Antibody variants against a dihydroorotate dehydrogenase subunit

The target is the FAD-binding FR-type domain of the electron transfer subunit of probable dihydroorotate dehydrogenase B (NAD(+)) from Methanopyrus kandleri: VKPIPAEVVENREECERTIVLRLRPERPIRWEPGQFLMLGISGVDEKPMAFSGGDDREFELTIEIVGPFTERCADLEPGDVVWVRGPYGKPFEV

The starting binder is an antibody Fv with heavy and light variable domains: VH: QVQLVQSGAEVKKPGSSVKVSCKASGGTFNRPRINWVRQAPGQGLEWMGGIRPLFGTKNYAQKFQGRVTITADKSTSTAYMELSSLRSEDTAVYYCARLSWTVGAPSWYLDVWGQGTTVTVSS VL: QSVLTQPPSASGTPGQRVTISCSGSSSFMGTRYINWYQQLPGTAPKLLIYDNNQRASGVPDRFSGSKSGTSASLAISGLQSEDEADYYCAATADDSLDVVFGGGIKLTVL

A model of the two together, with the target as the first chain:
Amino acid sequence: VKPIPAEVVENREECERTIVLRLRPERPIRWEPGQFLMLGISGVDEKPMAFSGGDDREFELTIEIVGPFTERCADLEPGDVVWVRGPYGKPFEV
Amino acid sequence: QVQLVQSGAEVKKPGSSVKVSCKASGGTFNRPRINWVRQAPGQGLEWMGGIRPLFGTKNYAQKFQGRVTITADKSTSTAYMELSSLRSEDTAVYYCARLSWTVGAPSWYLDVWGQGTTVTVSS
Amino acid sequence: QSVLTQPPSASGTPGQRVTISCSGSSSFMGTRYINWYQQLPGTAPKLLIYDNNQRASGVPDRFSGSKSGTSASLAISGLQSEDEADYYCAATADDSLDVVFGGGIKLTVL
């Protein structure tokens, strides 16, 4: 699946060592609870992140800050552009 | 536009502690990591450690583990470095600096530096 | 005991090109990115080069960086008297936030 750009809408502290990134992708990404997204920062790396809220036009990723890639995620500000591809994985059973 | 302003010079006796402050203005404090680097007279730069103010999470250089404590106060936009059990070789200028990076480039670098705080340890 | 080695001094005359070096073991350098800092007398360091060869904002084109094998270089063309300073290489890795500084090199402009 080809990655697409997404704008950071919000970056907020959820709890200790955990942020929530709110993203607006260039095109809608349909996802279901239990699935994940590959979040990329150009020229750096790409990591899997769980969907934790929102809809196909604006969604949230909950990210634990555990290493250099996620440390960069903690620096992101509204208006920054990241790259996303997905969804991947099996949805939770209903 | 972001500025880091440090506390004034200090003279300390061996065995005591020093706490240096680093106040941010003209930008956000909570997100970027703030690092501490020292420079003894006539010597090179030596990285001591850093903190992410948002969470209070820290990393320390092994040499200073156990003697250095780095903290941050989000309400005053100020980071602190405390060095205990001071010795004469701790005489140095202590800098704070903001850790940053650029999209498309994998390196981390120190792009904004404080003016430095001279700490003199003498009997 | 610096992991990154720099010669202690270098010199040049106005208008010339000088190259300042920084070296380390092959295992250390192979996974690291080199930044360069300028420290004018009595002042805090200033970022010049990041990611081996990228100029920081406001840094003139006459400063350039490179990295090859166990060595990194900072080149200064069109040397000016205000370039007289200490220059530090520093290494970072993608797998840690630690910073390793070289010993620094004093550049004298004659």

The site includes a target helix carrying E71, R72, A74 and D75, a stretch of strand and loop from N11 to I19, and residues I41, S42 and I65. The binder's heavy chain makes most of the contact. Numbering is sequential along each chain.

All structures and binding effects described here are computed, and none is measured in a laboratory. Each mutant is compared with the template, meaning the best design so far.

Heavy W108, in CDR-H3, rests against target E71 and R72. Could you tell me whether W108F improves predicted affinity?

Prediction: No, affinity drops. The mutant has no dependable modelled pose, but the smaller ring may cover the helix less well.

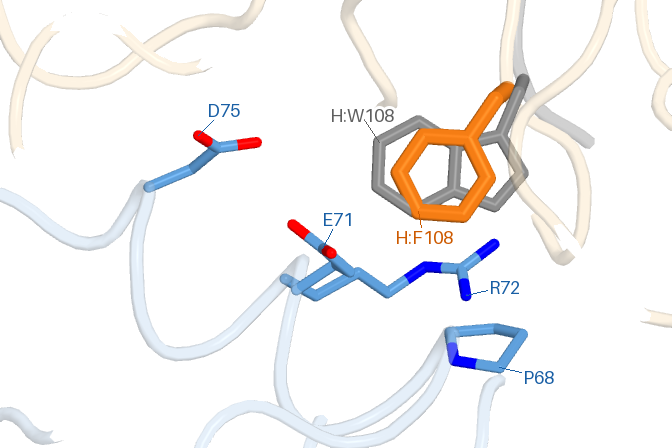
Heavy W108F, with the old side chain gray, the new one orange and target P68, E71, R72 and D75 blue. Here and below, any dashes link polar atoms that lie close in one sampled model; the text goes by what most predictions agree on, which may be fewer bonds.

Heavy L54, in CDR-H2, lies against target E13. If the budget covers only mutants expected to improve binding, does L54Y qualify?

Prediction: It doesn't; binding goes down. The new contacts are uncertain, though a rigid aromatic ring may be awkward to fit beside this strand.

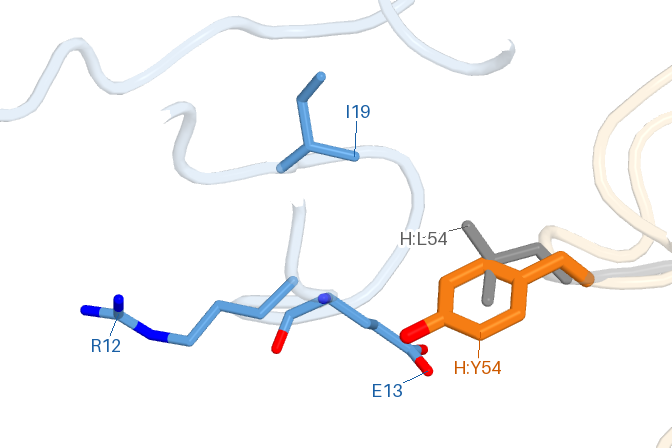
Heavy L54Y, laid onto the template's pose, with target R12, E13 and I19.

Heavy P32, in CDR-H1, just grazes target D75. Where does P32K land relative to the template?

Prediction: Above it, so P32K is carried forward. The lysine only brushes target D75 and E77, and direct contact explains little. A positive charge near these acids could help, as could freeing the backbone from proline's constraint.

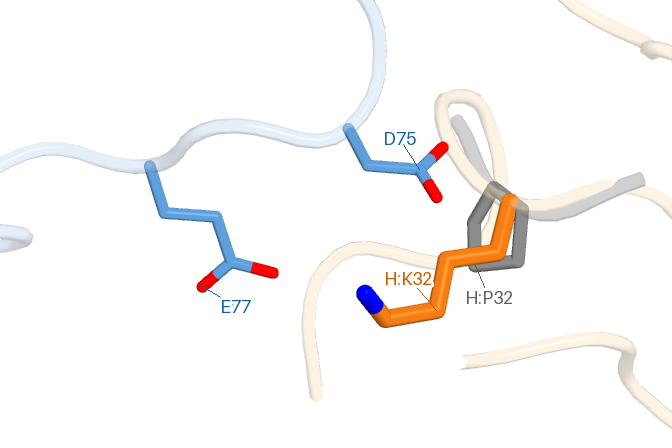
Heavy P32K with target D75 and E77.

In this new template, heavy W108 still meets target E71 and R72. Does W108F improve predicted affinity now that heavy K32 is present?

Prediction: No, affinity drops again, and the placement of the binder is uncertain. The lysine does not appear to make up for the smaller ring.

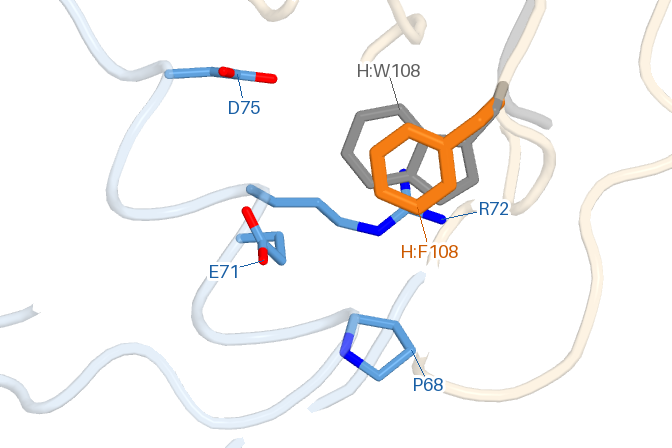
Heavy W108F with target P68, E71, R72 and D75.

Heavy W108E replaces the same tryptophan, against target E71 and R72, with an acid. Does it qualify as a predicted improvement?

Prediction: It doesn't; binding falls sharply. No reliable pose emerges. Glutamate might in principle pair with target R72, but it gives up the broad ring and probably repels target E71.

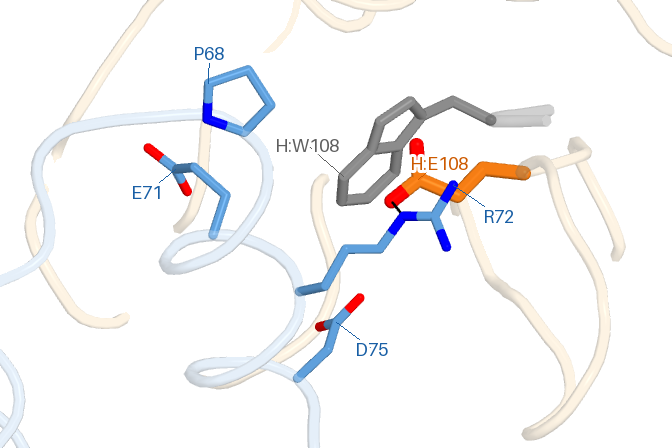
Heavy W108E with target P68, E71, R72 and D75.

Heavy W108V trades that ring over target E71 and R72 for a small, branched, nonpolar side chain. Where does this mutant land?

Prediction: Far below the template, with no settled pose. Taken with phenylalanine and glutamate, valine suggests that this position needs a large aromatic surface and that being nonpolar is not enough.

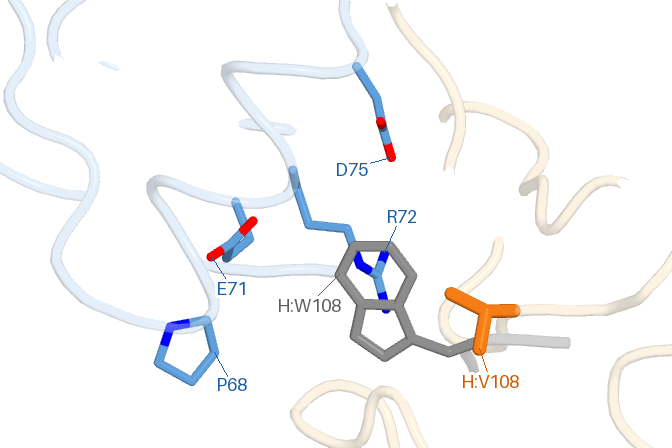
Heavy W108V with target P68, E71, R72 and D75.

Heavy W101, in CDR-H3, sits against target I41, R72, D75 and L76, and hydrogen bonds to D75. Would W101E improve the computed affinity?

Prediction: No, affinity drops steeply. The binder cannot be placed with confidence. The change likely sacrifices both nonpolar packing and a hydrogen bond donor, while bringing a negative charge close to target D75.

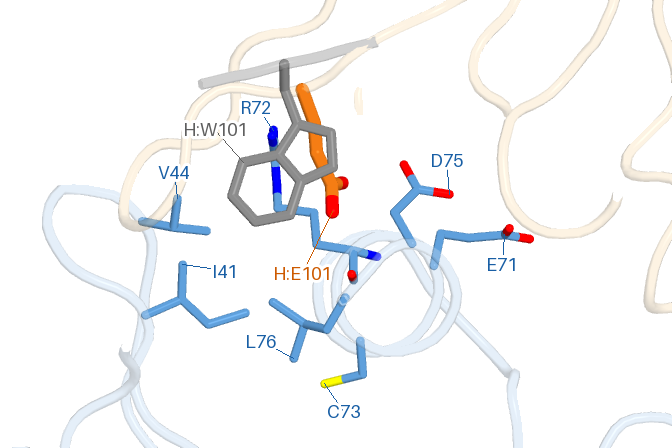
Heavy W101E, laid onto the template's pose, with target residues including I41, R72, D75 and L76.

Heavy R52, in CDR-H2, forms salt bridges with target E71 and D75, hydrogen bonds to the E71 backbone and touches A74. With room only for predicted gains, does R52I qualify?

Prediction: It doesn't; binding goes far down. There is no trustworthy pose to inspect. Isoleucine cannot make arginine's polar contacts and apparently offers too little packing here in return.

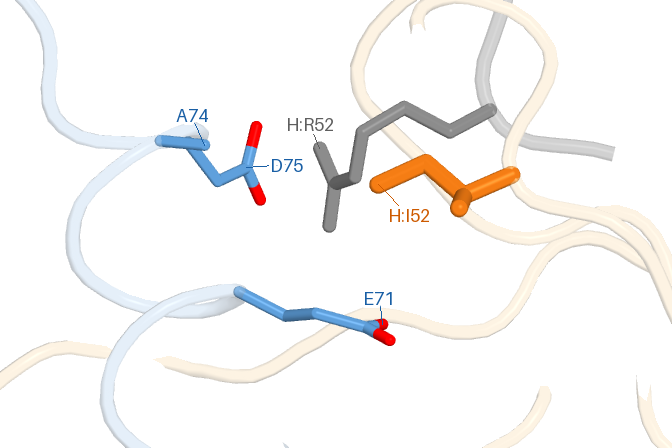
Heavy R52I with target E71, A74 and D75.

Heavy L54M puts methionine in place of the leucine beside target E13. Where does it stand against the template?

Prediction: On par, so leucine stays. Methionine also rests on target E13. A flexible nonpolar chain of similar size seems to fit where the bulkier tyrosine fares worse.

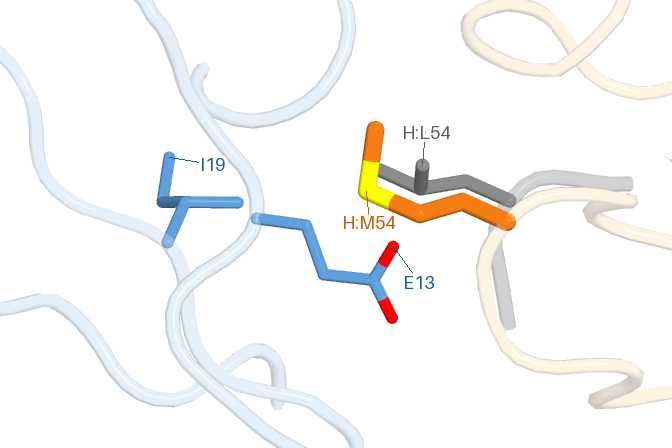
Heavy L54M with target E13 and I19.

Heavy R52Y swaps the arginine that bridges target E71 and D75 for an aromatic ring. Can you say whether predicted affinity improves?

Prediction: No, affinity drops by a large margin, and the pose is unresolved. Tyrosine lacks the charge for those salt bridges, and its ring may crowd the helix.

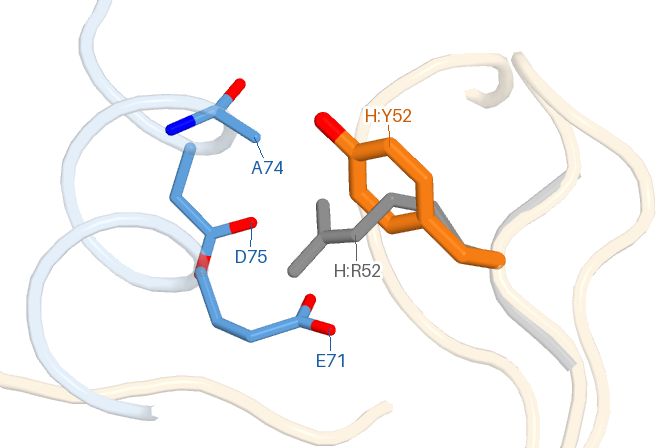
Heavy R52Y, laid onto the template's pose, with target E71, A74 and D75.

Heavy R31, in CDR-H1, hydrogen bonds to the backbone and side chain of target N11 and lies against target D75 and E77. Does R31S earn a place in a budget reserved for expected gains?

Prediction: It doesn't; binding is much weaker. No convincing pose is found. Serine is probably too short to reach target N11, and it offers the nearby acids no positive charge.

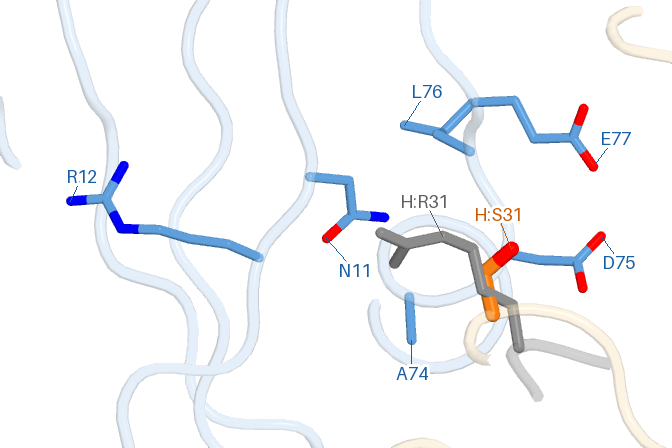
Heavy R31S with target residues including N11, A74, D75 and E77.

Heavy V103, in CDR-H3, makes only glancing contact with target S42 and V81. Where does V103I land relative to the template?

Prediction: Above it, and V103I joins heavy P32K in the template. Isoleucine settles against target D80. Its extra carbon plausibly closes a gap that valine leaves open.

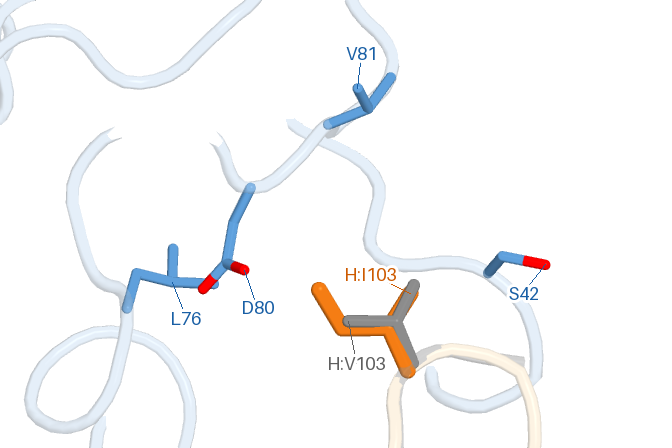
Heavy V103I with target S42, L76, D80 and V81.

Heavy T57, in CDR-H2, leans on target R17. Could you tell me whether T57I improves modelled affinity?

Prediction: Yes, affinity improves, and T57I is kept. Isoleucine retains the contact with target R17 and also reaches target I65. Elsewhere, heavy R52 gains packing against target E71, while light D94 loses a salt bridge to target R72. The added nonpolar contact likely outweighs that loss.

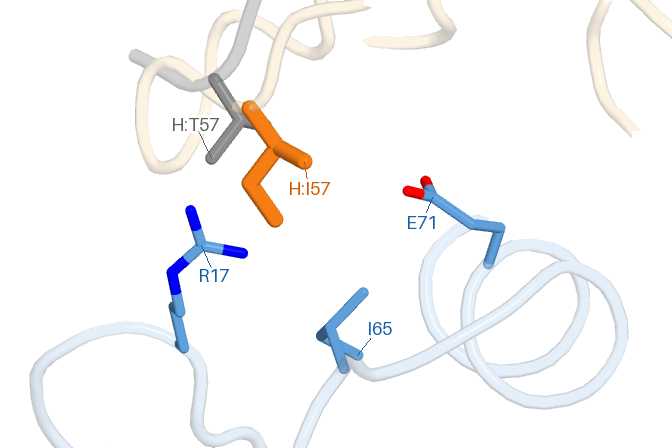
Heavy T57I with target R17, I65 and E71.

Heavy S107, in CDR-H3, scarcely reaches target R72. If only predicted improvements are funded, does S107G qualify?

Prediction: It doesn't; binding is about flat, and serine stays. Glycine's contact with target R72 is just as marginal, suggesting that the serine side chain contributes little.

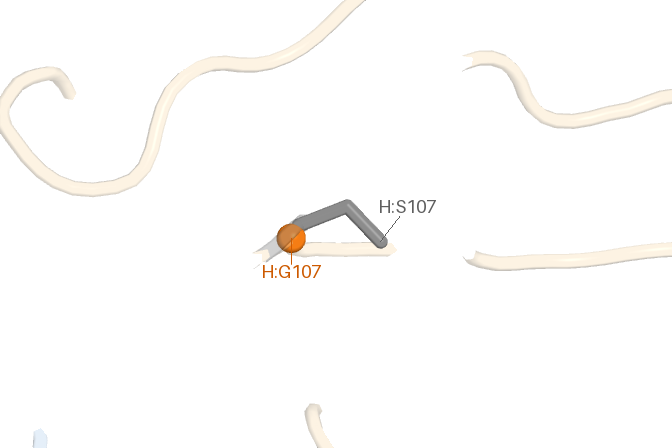
Heavy S107G, with no target residue near enough to be drawn.

Heavy R52 now lies against target E71 and A74, keeping its salt bridges to E71 and D75 and its hydrogen bond to the E71 backbone. Where does R52L land?

Prediction: Above the template, so R52L is carried forward. Leucine rests against target E71 without those polar bonds. Meanwhile, heavy R31 gains a hydrogen bond to target N11, and heavy K32 comes up against target D75. Leucine, which branches farther from the backbone than isoleucine and is smaller than tyrosine, may fit in a way that lets CDR-H1 settle closer. However, those other replacements are made on a template lacking heavy V103I and T57I, so shape and context cannot be separated.

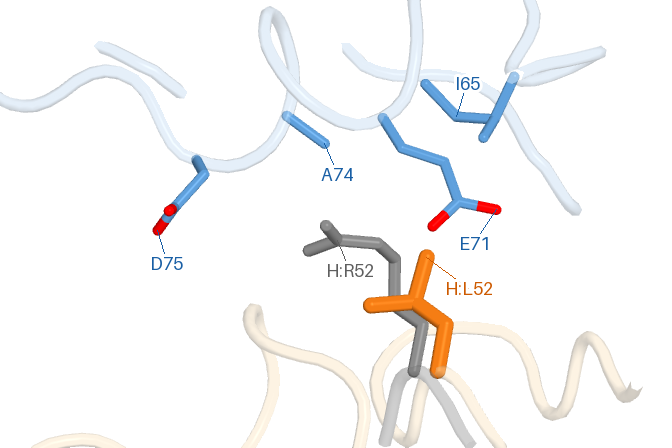
Heavy R52L with target I65, E71, A74 and D75.

Heavy I103 touches target L76 and D80 in the current template. Does I103L improve predicted affinity?

Prediction: No, affinity is roughly steady, and isoleucine stays. Leucine keeps the contact with target D80 but not L76, and heavy G104 loses its backbone hydrogen bond to target S42. The contacts do not explain why these losses cost so little.

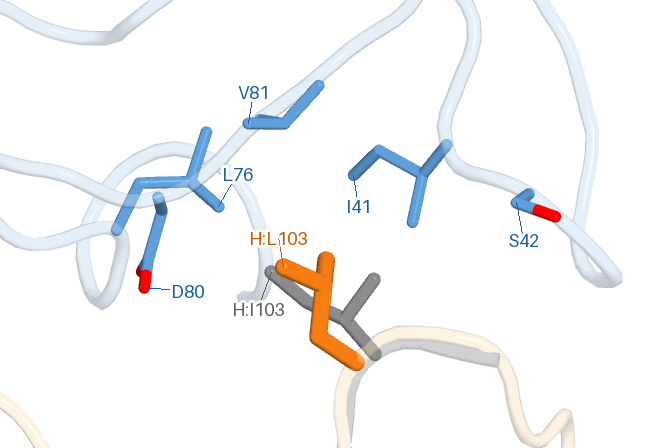
Heavy I103L with target I41, S42, L76, D80 and V81.

The best design overall carries heavy P32K + R52L + T57I + V103I. It is predicted to be far better than the start, with a confidently modelled interface: VH: QVQLVQSGAEVKKPGSSVKVSCKASGGTFNRKRINWVRQAPGQGLEWMGGILPLFGIKNYAQKFQGRVTITADKSTSTAYMELSSLRSEDTAVYYCARLSWTIGAPSWYLDVWGQGTTVTVSS VL: QSVLTQPPSASGTPGQRVTISCSGSSSFMGTRYINWYQQLPGTAPKLLIYDNNQRASGVPDRFSGSKSGTSASLAISGLQSEDEADYYCAATADDSLDVVFGGGIKLTVL

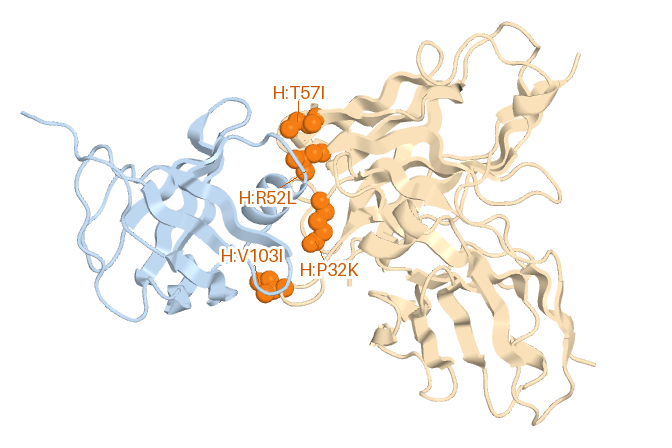
The whole final complex, with the target pale blue, the binder pale orange and side chains that differ from the start as orange spheres.

Against this target, the predictions favor tryptophan at heavy 101 and 108. Heavy W101 covers target I41, R72 and L76 and hydrogen bonds to D75, while heavy W108 covers target P68, E71 and R72. They also favor long, positive side chains in CDR-H1: in the final model, heavy R31 hydrogen bonds to target N11 and the A74 backbone, and heavy K32 forms a salt bridge with target D75.

Around these, the predictions favor medium-sized nonpolar residues. That means leucine at heavy 52 against target E71, at least alongside the other retained changes, and isoleucine at heavy 57 against target R17 and I65. Leucine or methionine serves at heavy 54, and isoleucine or leucine at heavy 103.

Other modelled contacts remain untested. Heavy F55 lies across target E13, E16 to I19 and I65; heavy R33 and framework K74 pair with target E71 and E13, respectively; the backbones of heavy G104 and P106 bond to target S42 and R72; and light L97 touches target P68.

The predictions argue against glutamate in place of either tryptophan, a smaller side chain at heavy 108, serine at heavy 31, tyrosine at heavy 54, and isoleucine or tyrosine at heavy 52 in the template where they are tried. An acidic neighbor on the target does not always call for a positive partner, since at heavy 52 the predictions prefer leucine to an arginine that forms salt bridges.